Biochemist: Which surface does the binder cover on this target, a zinc-binding dehydrogenase from Enterobacteriaceae?

The target sequence, possibly a single domain, is: AAMLADVKPGKKIIILGAGCIGLMTLQACKCLGATEIAVVDVLEKRLIMAEQLGATVVINGAKEDTIARCQQFTEDMGADLVFETAGSS

The starting minibinder, 92 residues long, is: MKYKDLIKKEKVFSVPFKDKDGEDRVFLLVIKGNKLQAYFINLNDPSKVLLLGASISKKFLKELKGQEPIYIKDPEVIKKIDKGLEILKKRQ

Structure prediction before any mutation:
């Protein structure tokens, strides 16, 4: 299967949420060839699973400054893709 | 709407994959104007279809617009995608 992009360095993906939809999104992105994926959630158990499924960075928004960690991840250049997967109210 | 109509109208990247629980899925990444949308079709149960929005940088959007789309060719998979898309349309 063809890869999503023949883009190697610097493509940064942020997935907001590590519930069922977030983890599926992570898996789909990996299948498309993404190599730099940060996943954000507030539940440590979910983030452990995200890391096991191949997230390169996991961020616990209940314990860390999410904005600062995302700025670090993108080297202050912003993400190329952001997926909002957490259920909203 | 049918997958055939969707791929005529929009640029689509179509990716079959197996999720962590063993369910067969298709991820459809759709460029719609200046937005990016994701469809998740569960091939084992199309009623579990999902539409997910995304934010994309202008630079990456331009790169994706220049790439060749990726299409599903298997008619049996397409039938399941069609079922999922129809179910999603009825939910709106």
């Amino acid at each position: 299967a063809a890869m999503l992009a023949d883009v190697k360095p610097g493509k940064k993906i942020i997935i907001l949420g590590a519930g069922c939809i977030g983890l599926m999104t992570l898996q789909a992105c990996k299948c498309l060839g993404a190599t730099e994926i940060a996943v954000v959630d507030v539940l440590e158990k979910r983030l452990i699973m995200a890391e096991q499924l191949g997230a390169t960075v996991v961020i616990n928004g209940a314990k860390e400054d999410t904005i600062a960690r995302c700025q670090q991840f993108t080297e202050d250049m912003g993400a190329d893709l952001v997926f909002e997967t957490a259920g909203s109210s | 709407m049918k997958y055939k109509d969707l791929i005529k109208k929009e640029k689509v990247f179509s990716v079959p994959f197996k999720d962590k629980d063993g369910e067969d899925r298709v991820f459809l990444l759709v460029i719609k104007g200046n937005k990016l949308q994701a469809y998740f079709i569960n091939l084992n149960d199309p009623s579990k279809v999902l539409l997910l929005g995304a934010s994309i940088s202008k630079k990456f959007l331009k790169e994706l617009k220049g790439q060749e789309p990726i299409y599903i060719k298997d008619p049996e998979v397409i039938k399941k995608i069609d079922k999922g898309l129809e179910i999603l349309k009825k939910r709106q």

Structural biologist: It covers a mostly hydrophobic helix face, from target I21 to L32, and the strand from L81 to E84. The binder lays its sheet across both and pairs backbones with that strand. These structures are predictions, and every change in binding is computed from them, not measured.

Biochemist: With that as the baseline, what do the binder swaps F17D, L36M and I56W do?

Structural biologist: F17 rests on target Q27, A28 and C31, while I56 contacts target L81 and L36 grazes it. The design is predicted to bind much more weakly, with no reliable pose. Burying an aspartate or crowding in a tryptophan could each be responsible.

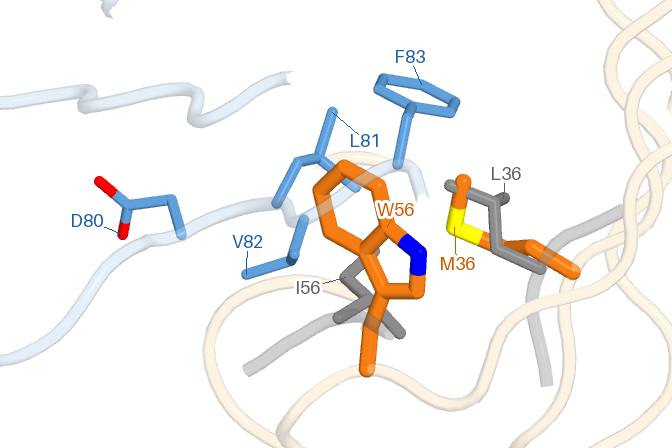
I56W and L36M overlaid on the baseline pose near target L81 and F83, with old side chains gray, new ones orange and target residues blue. Throughout, dashed lines are the polar contacts of just the one model drawn; some don't hold up in repeat predictions, and the text doesn't count them.

Biochemist: What about F27Y, L52A and F60L?

Structural biologist: F27 touches target A28, L32 and F83; L52 meets target F83 and T85; F60 covers target K11, D80 and L81. This combination is computed to be strongly unfavorable. Its placement is uncertain, perhaps because two hydrophobic contacts shrink while a third gains a hydroxyl.

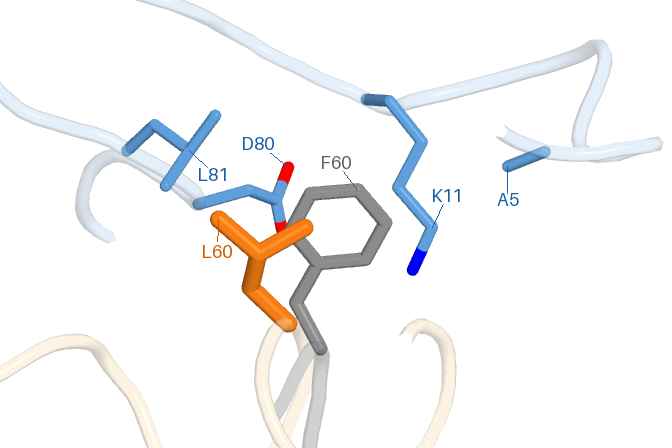
F60L overlaid on the baseline pose beside target K11, D80 and L81.

Biochemist: And F60V alone?

Structural biologist: F60 reaches from the binder's second helix to target K11, D80 and L81. With valine, the design is predicted to bind far more weakly. No dependable complex emerges, suggesting that a short, branched side chain cannot fill the ring's space.

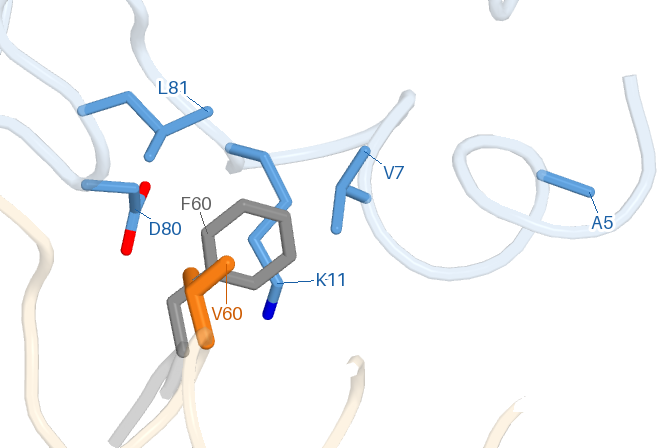
F60V with target K11, D80 and L81.

Biochemist: How do K18M, L29F and L52I fare?

Structural biologist: K18 brushes target Q27, L29 contacts target F83, and L52 touches target F83 and T85. The result is computed to be very unfavorable. M18 and F29 keep similar contacts, but the binder shifts, I52 only skims the target, and binder Q67 leaves target A5. The bulkier F29 may displace the sheet.

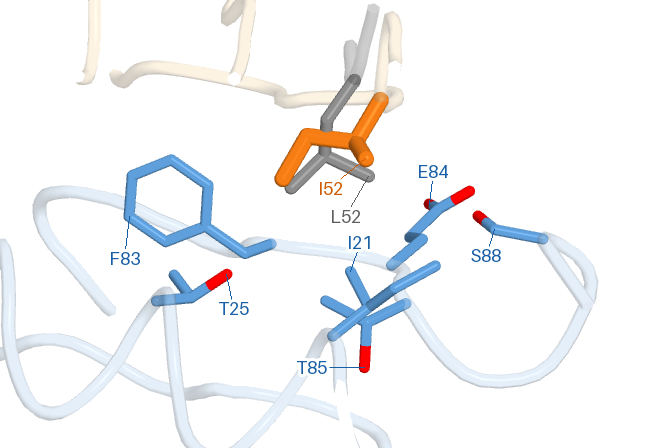
L52I among target I21, T25, F83 and T85.

Biochemist: What happens with K20M, F40W and A54Q?

Structural biologist: K20, in a loop, lies against target L23, M49 and L53. F40 covers target M24, T25 and A28, and A54 meets target F83. This design is predicted to bind much more weakly and has no trustworthy pose. Tryptophan and glutamine may overfill their spaces.

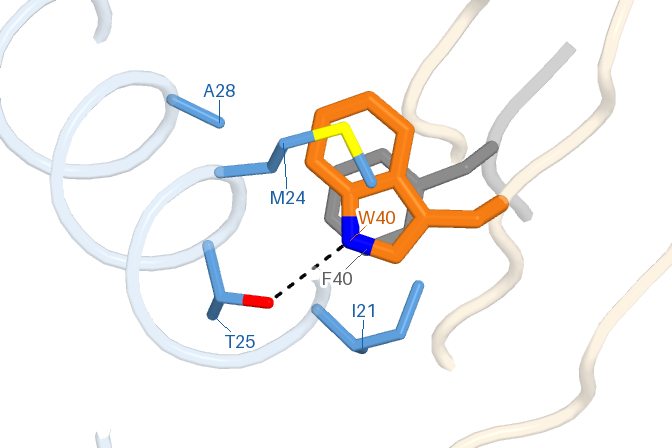
F40W facing target I21, M24, T25 and A28.

Biochemist: And K20H by itself?

Structural biologist: Besides touching target L23, M49 and L53, K20 makes a backbone hydrogen bond to target Q27. The histidine version is predicted to bind more tightly and becomes the baseline. H20 loses M49 but keeps the backbone bond, adding packing and another hydrogen bond with Q27, which plausibly explains the gain. Elsewhere, binder D19 and I70 pick up target M24 and M3, respectively, while binder Q67 leaves target A5.

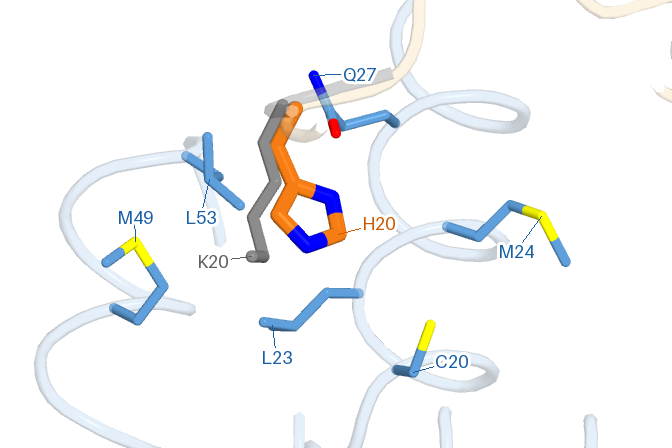
K20H with target L23, Q27, M49 and L53.

Biochemist: From there, what do D19H, R25N and F27G do?

Structural biologist: D19 and R25 both touch target M24, and F27 sits on target A28 and L32. Together the swaps are computed to be highly unfavorable. H19 retains M24, but N25 and G27 make no lasting contact. Binder L29 and L50 gain contacts, apparently too little to replace the missing side chains.

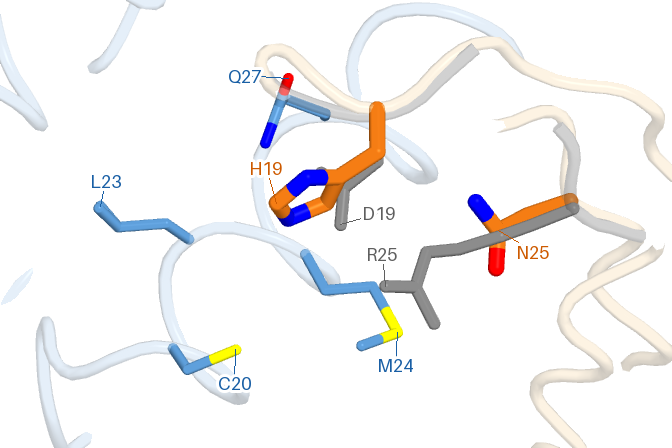
D19H and R25N near target M24 and Q27.

Biochemist: What about D19Q, L36K and A38P?

Structural biologist: D19 contacts target M24, L36 now rests on target L81, and A38 grazes target F83. The design is predicted to bind far more weakly, without a credible pose. Proline could disrupt the binder's third strand, and lysine brings charge to a hydrophobic contact.

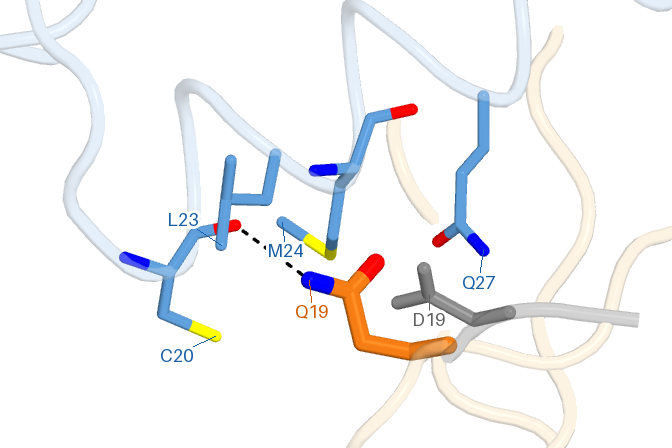
D19Q beside target L23, M24 and Q27.

Biochemist: And F27P with E63W?

Structural biologist: F27 lies on target A28 and L32, and E63 forms a salt bridge with target K11. The pair is computed to be strongly unfavorable. The binder cannot be placed reliably; proline suits strands poorly and tryptophan cannot make a salt bridge, so either might be the cause.

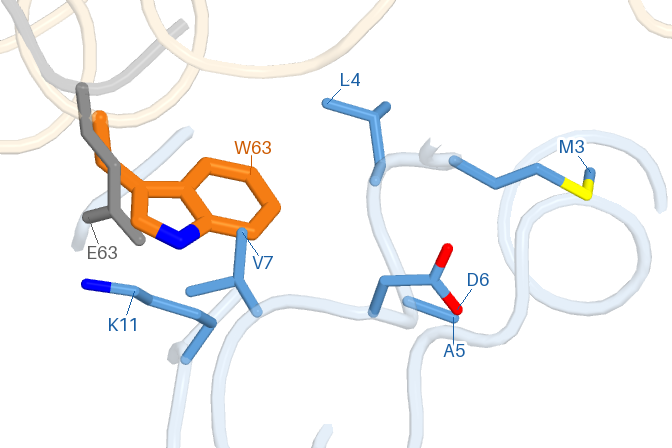
E63W overlaid on the baseline pose near target A5, V7 and K11.

Biochemist: What does L36W do alone?

Structural biologist: L36 extends from the third strand to target L81. With tryptophan, the binder is predicted to bind much more weakly. No convincing pose results, so the ring is probably too large, despite being hydrophobic.

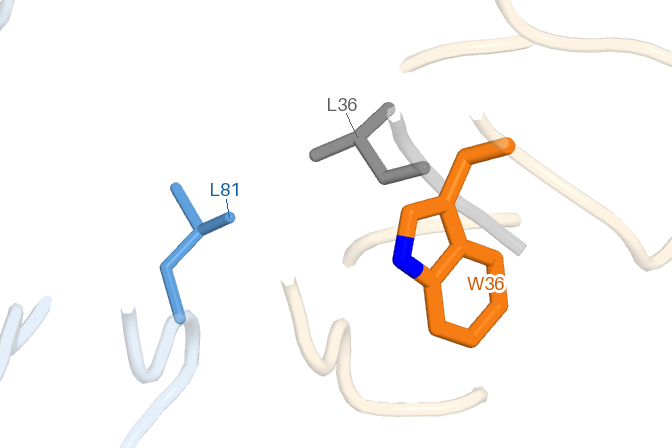
L36W beside target L81.

Biochemist: And S57A?

Structural biologist: S57, in a loop, hydrogen-bonds backbone to backbone with target D80. This swap is computed to be very unfavorable, leaving the pose uncertain. That contact doesn't explain it, since alanine has the same backbone. The serine hydroxyl might help shape the loop.

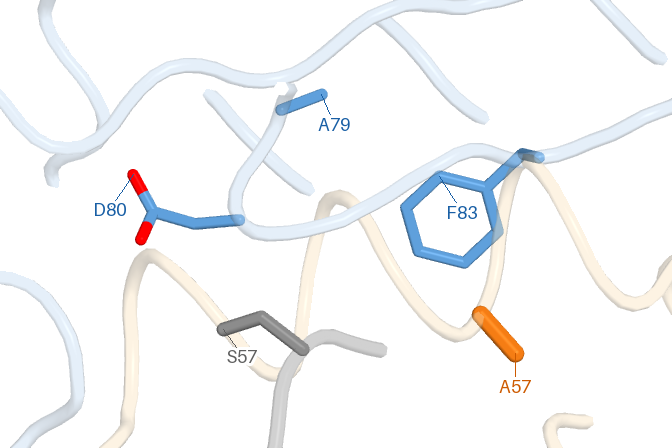
S57A overlaid on the baseline pose near target A79, D80 and F83.

Biochemist: How about L50H, L52I and S55H?

Structural biologist: L50 touches target I21, L52 meets target F83 and T85, and S55 pairs backbones with target V82. The design is predicted to bind more tightly, so all three swaps enter the baseline. H50 keeps I21, I52 spans I21 and F83, and H55 keeps its pairing while contacting V82 and hydrogen-bonding to target E84. Binder A38 settles against F83, though D19 and I70 lose their contacts. The E84 bond is a plausible contributor, but no swap is isolated.

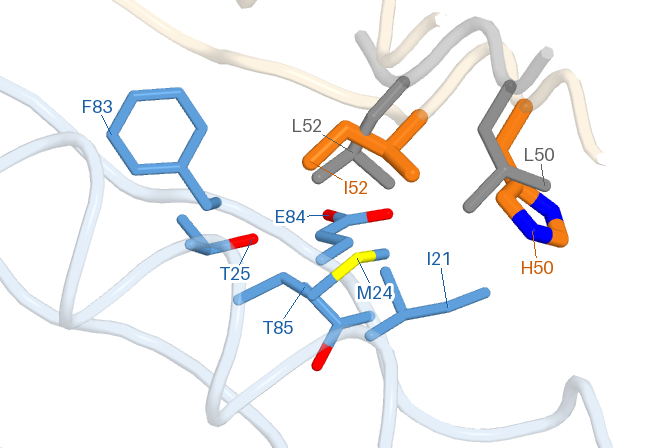
L52I and L50H with target I21, F83 and T85.

Biochemist: What do L51K and G53E do?

Structural biologist: L51 has no persistent target contact, and G53 pairs backbones with target E84. The swaps are computed to be favorable, and both carry forward. K51 brushes target S88 and S89, while E53 keeps the backbone bond and leans against E84. Added packing may outweigh repulsion between the glutamates, or the lysine may offset it.

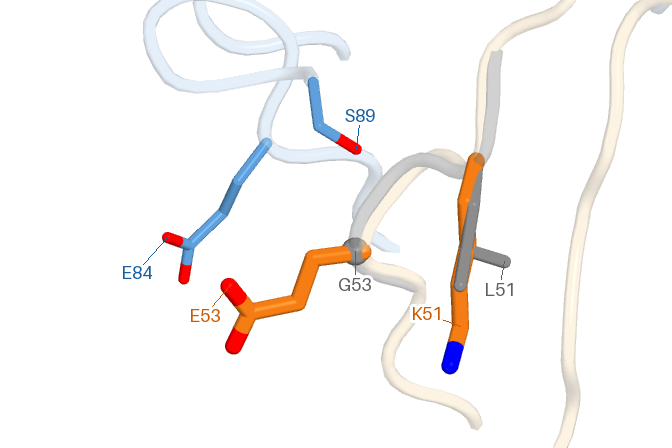
G53E and L51K near target E84 and S89.

Biochemist: And H20K, I31L and K51L?

Structural biologist: H20 touches target L23, Q27 and L53, I31 has no stable target partner, and K51 skims target S88 and S89. This design is predicted to bind far more weakly. K20 regains target M49 but loses the packing and extra hydrogen bond at Q27; L31 and L51 contribute little contact. That fits the earlier preference for histidine over lysine, although the other swaps may matter.

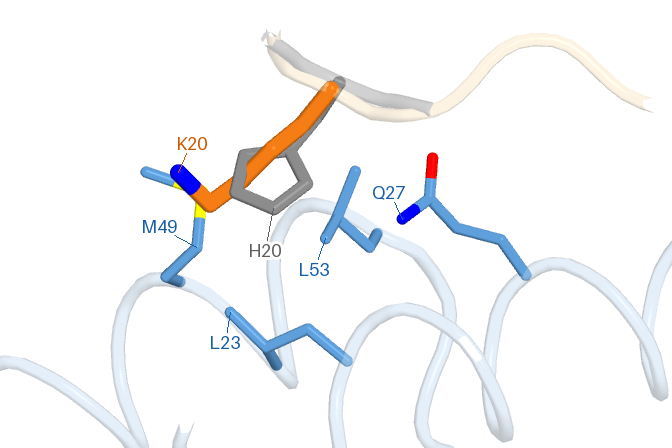
H20K among target L23, Q27, M49 and L53.

Biochemist: What happens with H20F, R25Q and F40L?

Structural biologist: H20 has those same partners, R25 touches target M24, and F40 covers target M24, T25 and A28. The combination is predicted to bind more tightly and becomes the baseline. F20 keeps the backbone bond and spreads over target C20, L23, M24, Q27, M49 and L53. Q25 and L40 both touch M24, as do binder F17 and D19, while binder F27 trades target L32 for T25. Broader hydrophobic coverage probably helps, though the three swaps share the result.

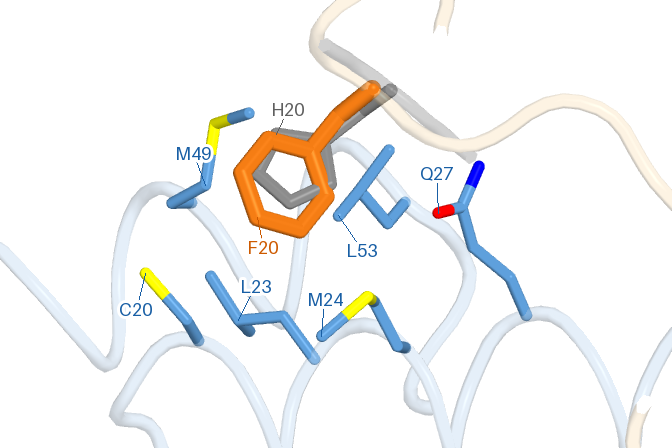
H20F with target C20, L23, M24, Q27, M49 and L53.

Biochemist: What about D19L, E53I and I56L?

Structural biologist: D19, E53 and I56 contact target M24, E84 and L81, respectively. The set is computed to be highly unfavorable. Each replacement keeps its partner, L19 adds target Q27, and the glutamate repulsion disappears, so local contacts offer little explanation. Binder F20 does withdraw from target C20 and L23, and binder F17 from M24, which may be the cost.

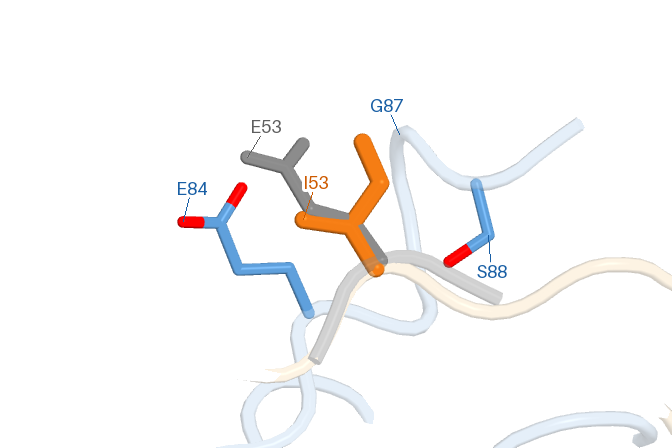
E53I near target E84, G87 and S88.

Biochemist: And D19L with F20Y and F27M?

Structural biologist: D19 meets target M24, F20 covers the patch around target L23 and M49, and F27 touches target T25, A28 and F83. The design is predicted to bind much more weakly. L19 keeps M24, but Y20 retains only target Q27 and L53, and M27 loses F83. Tyrosine's hydroxyl may suit that oily patch poorly, although the swaps cannot be separated.

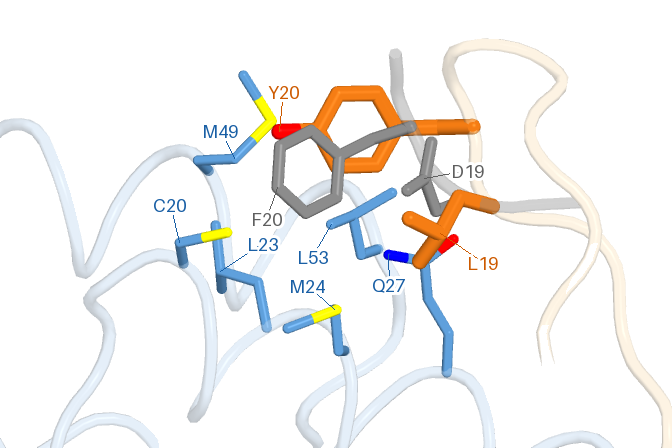
F20Y and D19L with target L23, M24, Q27, M49 and L53.

Biochemist: How do F17Y, F27W and I52L fare?

Structural biologist: F17 touches target M24, Q27 and A28; F27 meets target T25, A28 and F83; I52 spans target I21 and F83. These swaps are computed to be strongly unfavorable. Y17 hydrogen-bonds to the M24 backbone, W27 trades T25 for target L32, and L52 trades F83 for target T85. Binder F20 loses target C20 and M49, suggesting that the larger side chains disturb neighboring packing.

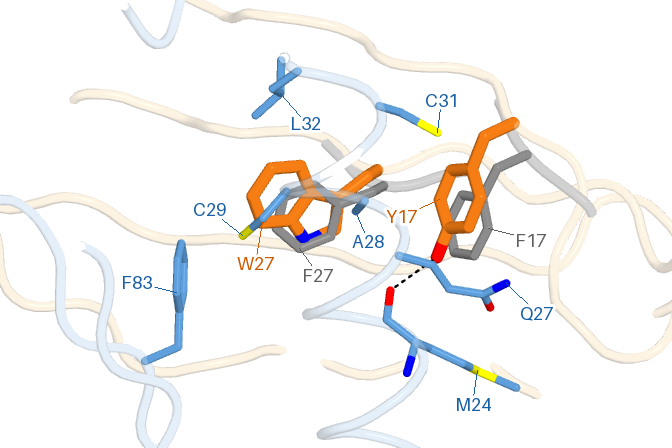
F17Y and F27W with target M24, A28, L32 and F83.

Biochemist: Which design comes out best overall?

Structural biologist: The one carrying K20F, R25Q, F40L, L50H, L51K, L52I, G53E and S55H. It has a confidently modelled interface and is predicted to bind much more tightly than the start.

Its sequence is: MKYKDLIKKEKVFSVPFKDFDGEDQVFLLVIKGNKLQAYLINLNDPSKVHKIEAHISKKFLKELKGQEPIYIKDPEVIKKIDKGLEILKKRQ

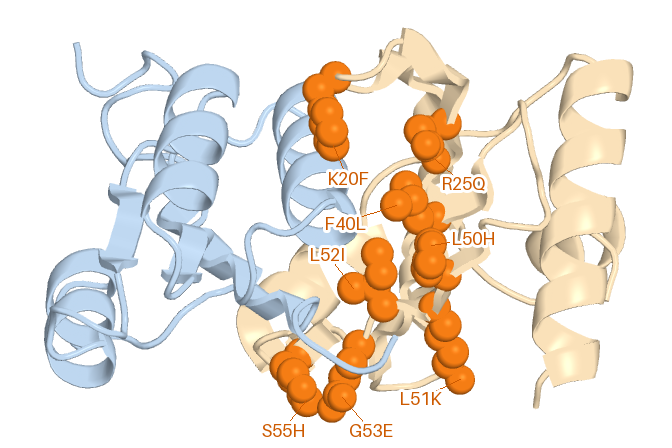
The final complex, with the target pale blue, the binder pale orange and side chains that differ from the start as orange spheres.

Biochemist: So what does this target want from a binder?

Structural biologist: The predictions favor closely fitted hydrophobic cover for its helices: phenylalanine at binder position 20 over target L23, M49 and L53, and phenylalanines at 17 and 27 around target A28. Binder Q25 and L40 suffice against target M24, and I52 links target I21 to F83.

Along the target strand, they favor backbone pairing through binder positions 53, 55 and 57, with histidine at 55 bonding to target E84 and serine kept at 57. Binder L36, I56 and F60 surround target L81, and E63 complements target K11.

The single swaps argue most clearly against valine at 60, tryptophan at 36 and alanine at 57. The combined swaps suggest, less directly, avoiding strand prolines, charges at hydrophobic contacts, and removing or enlarging the rings at 17, 20 and 27.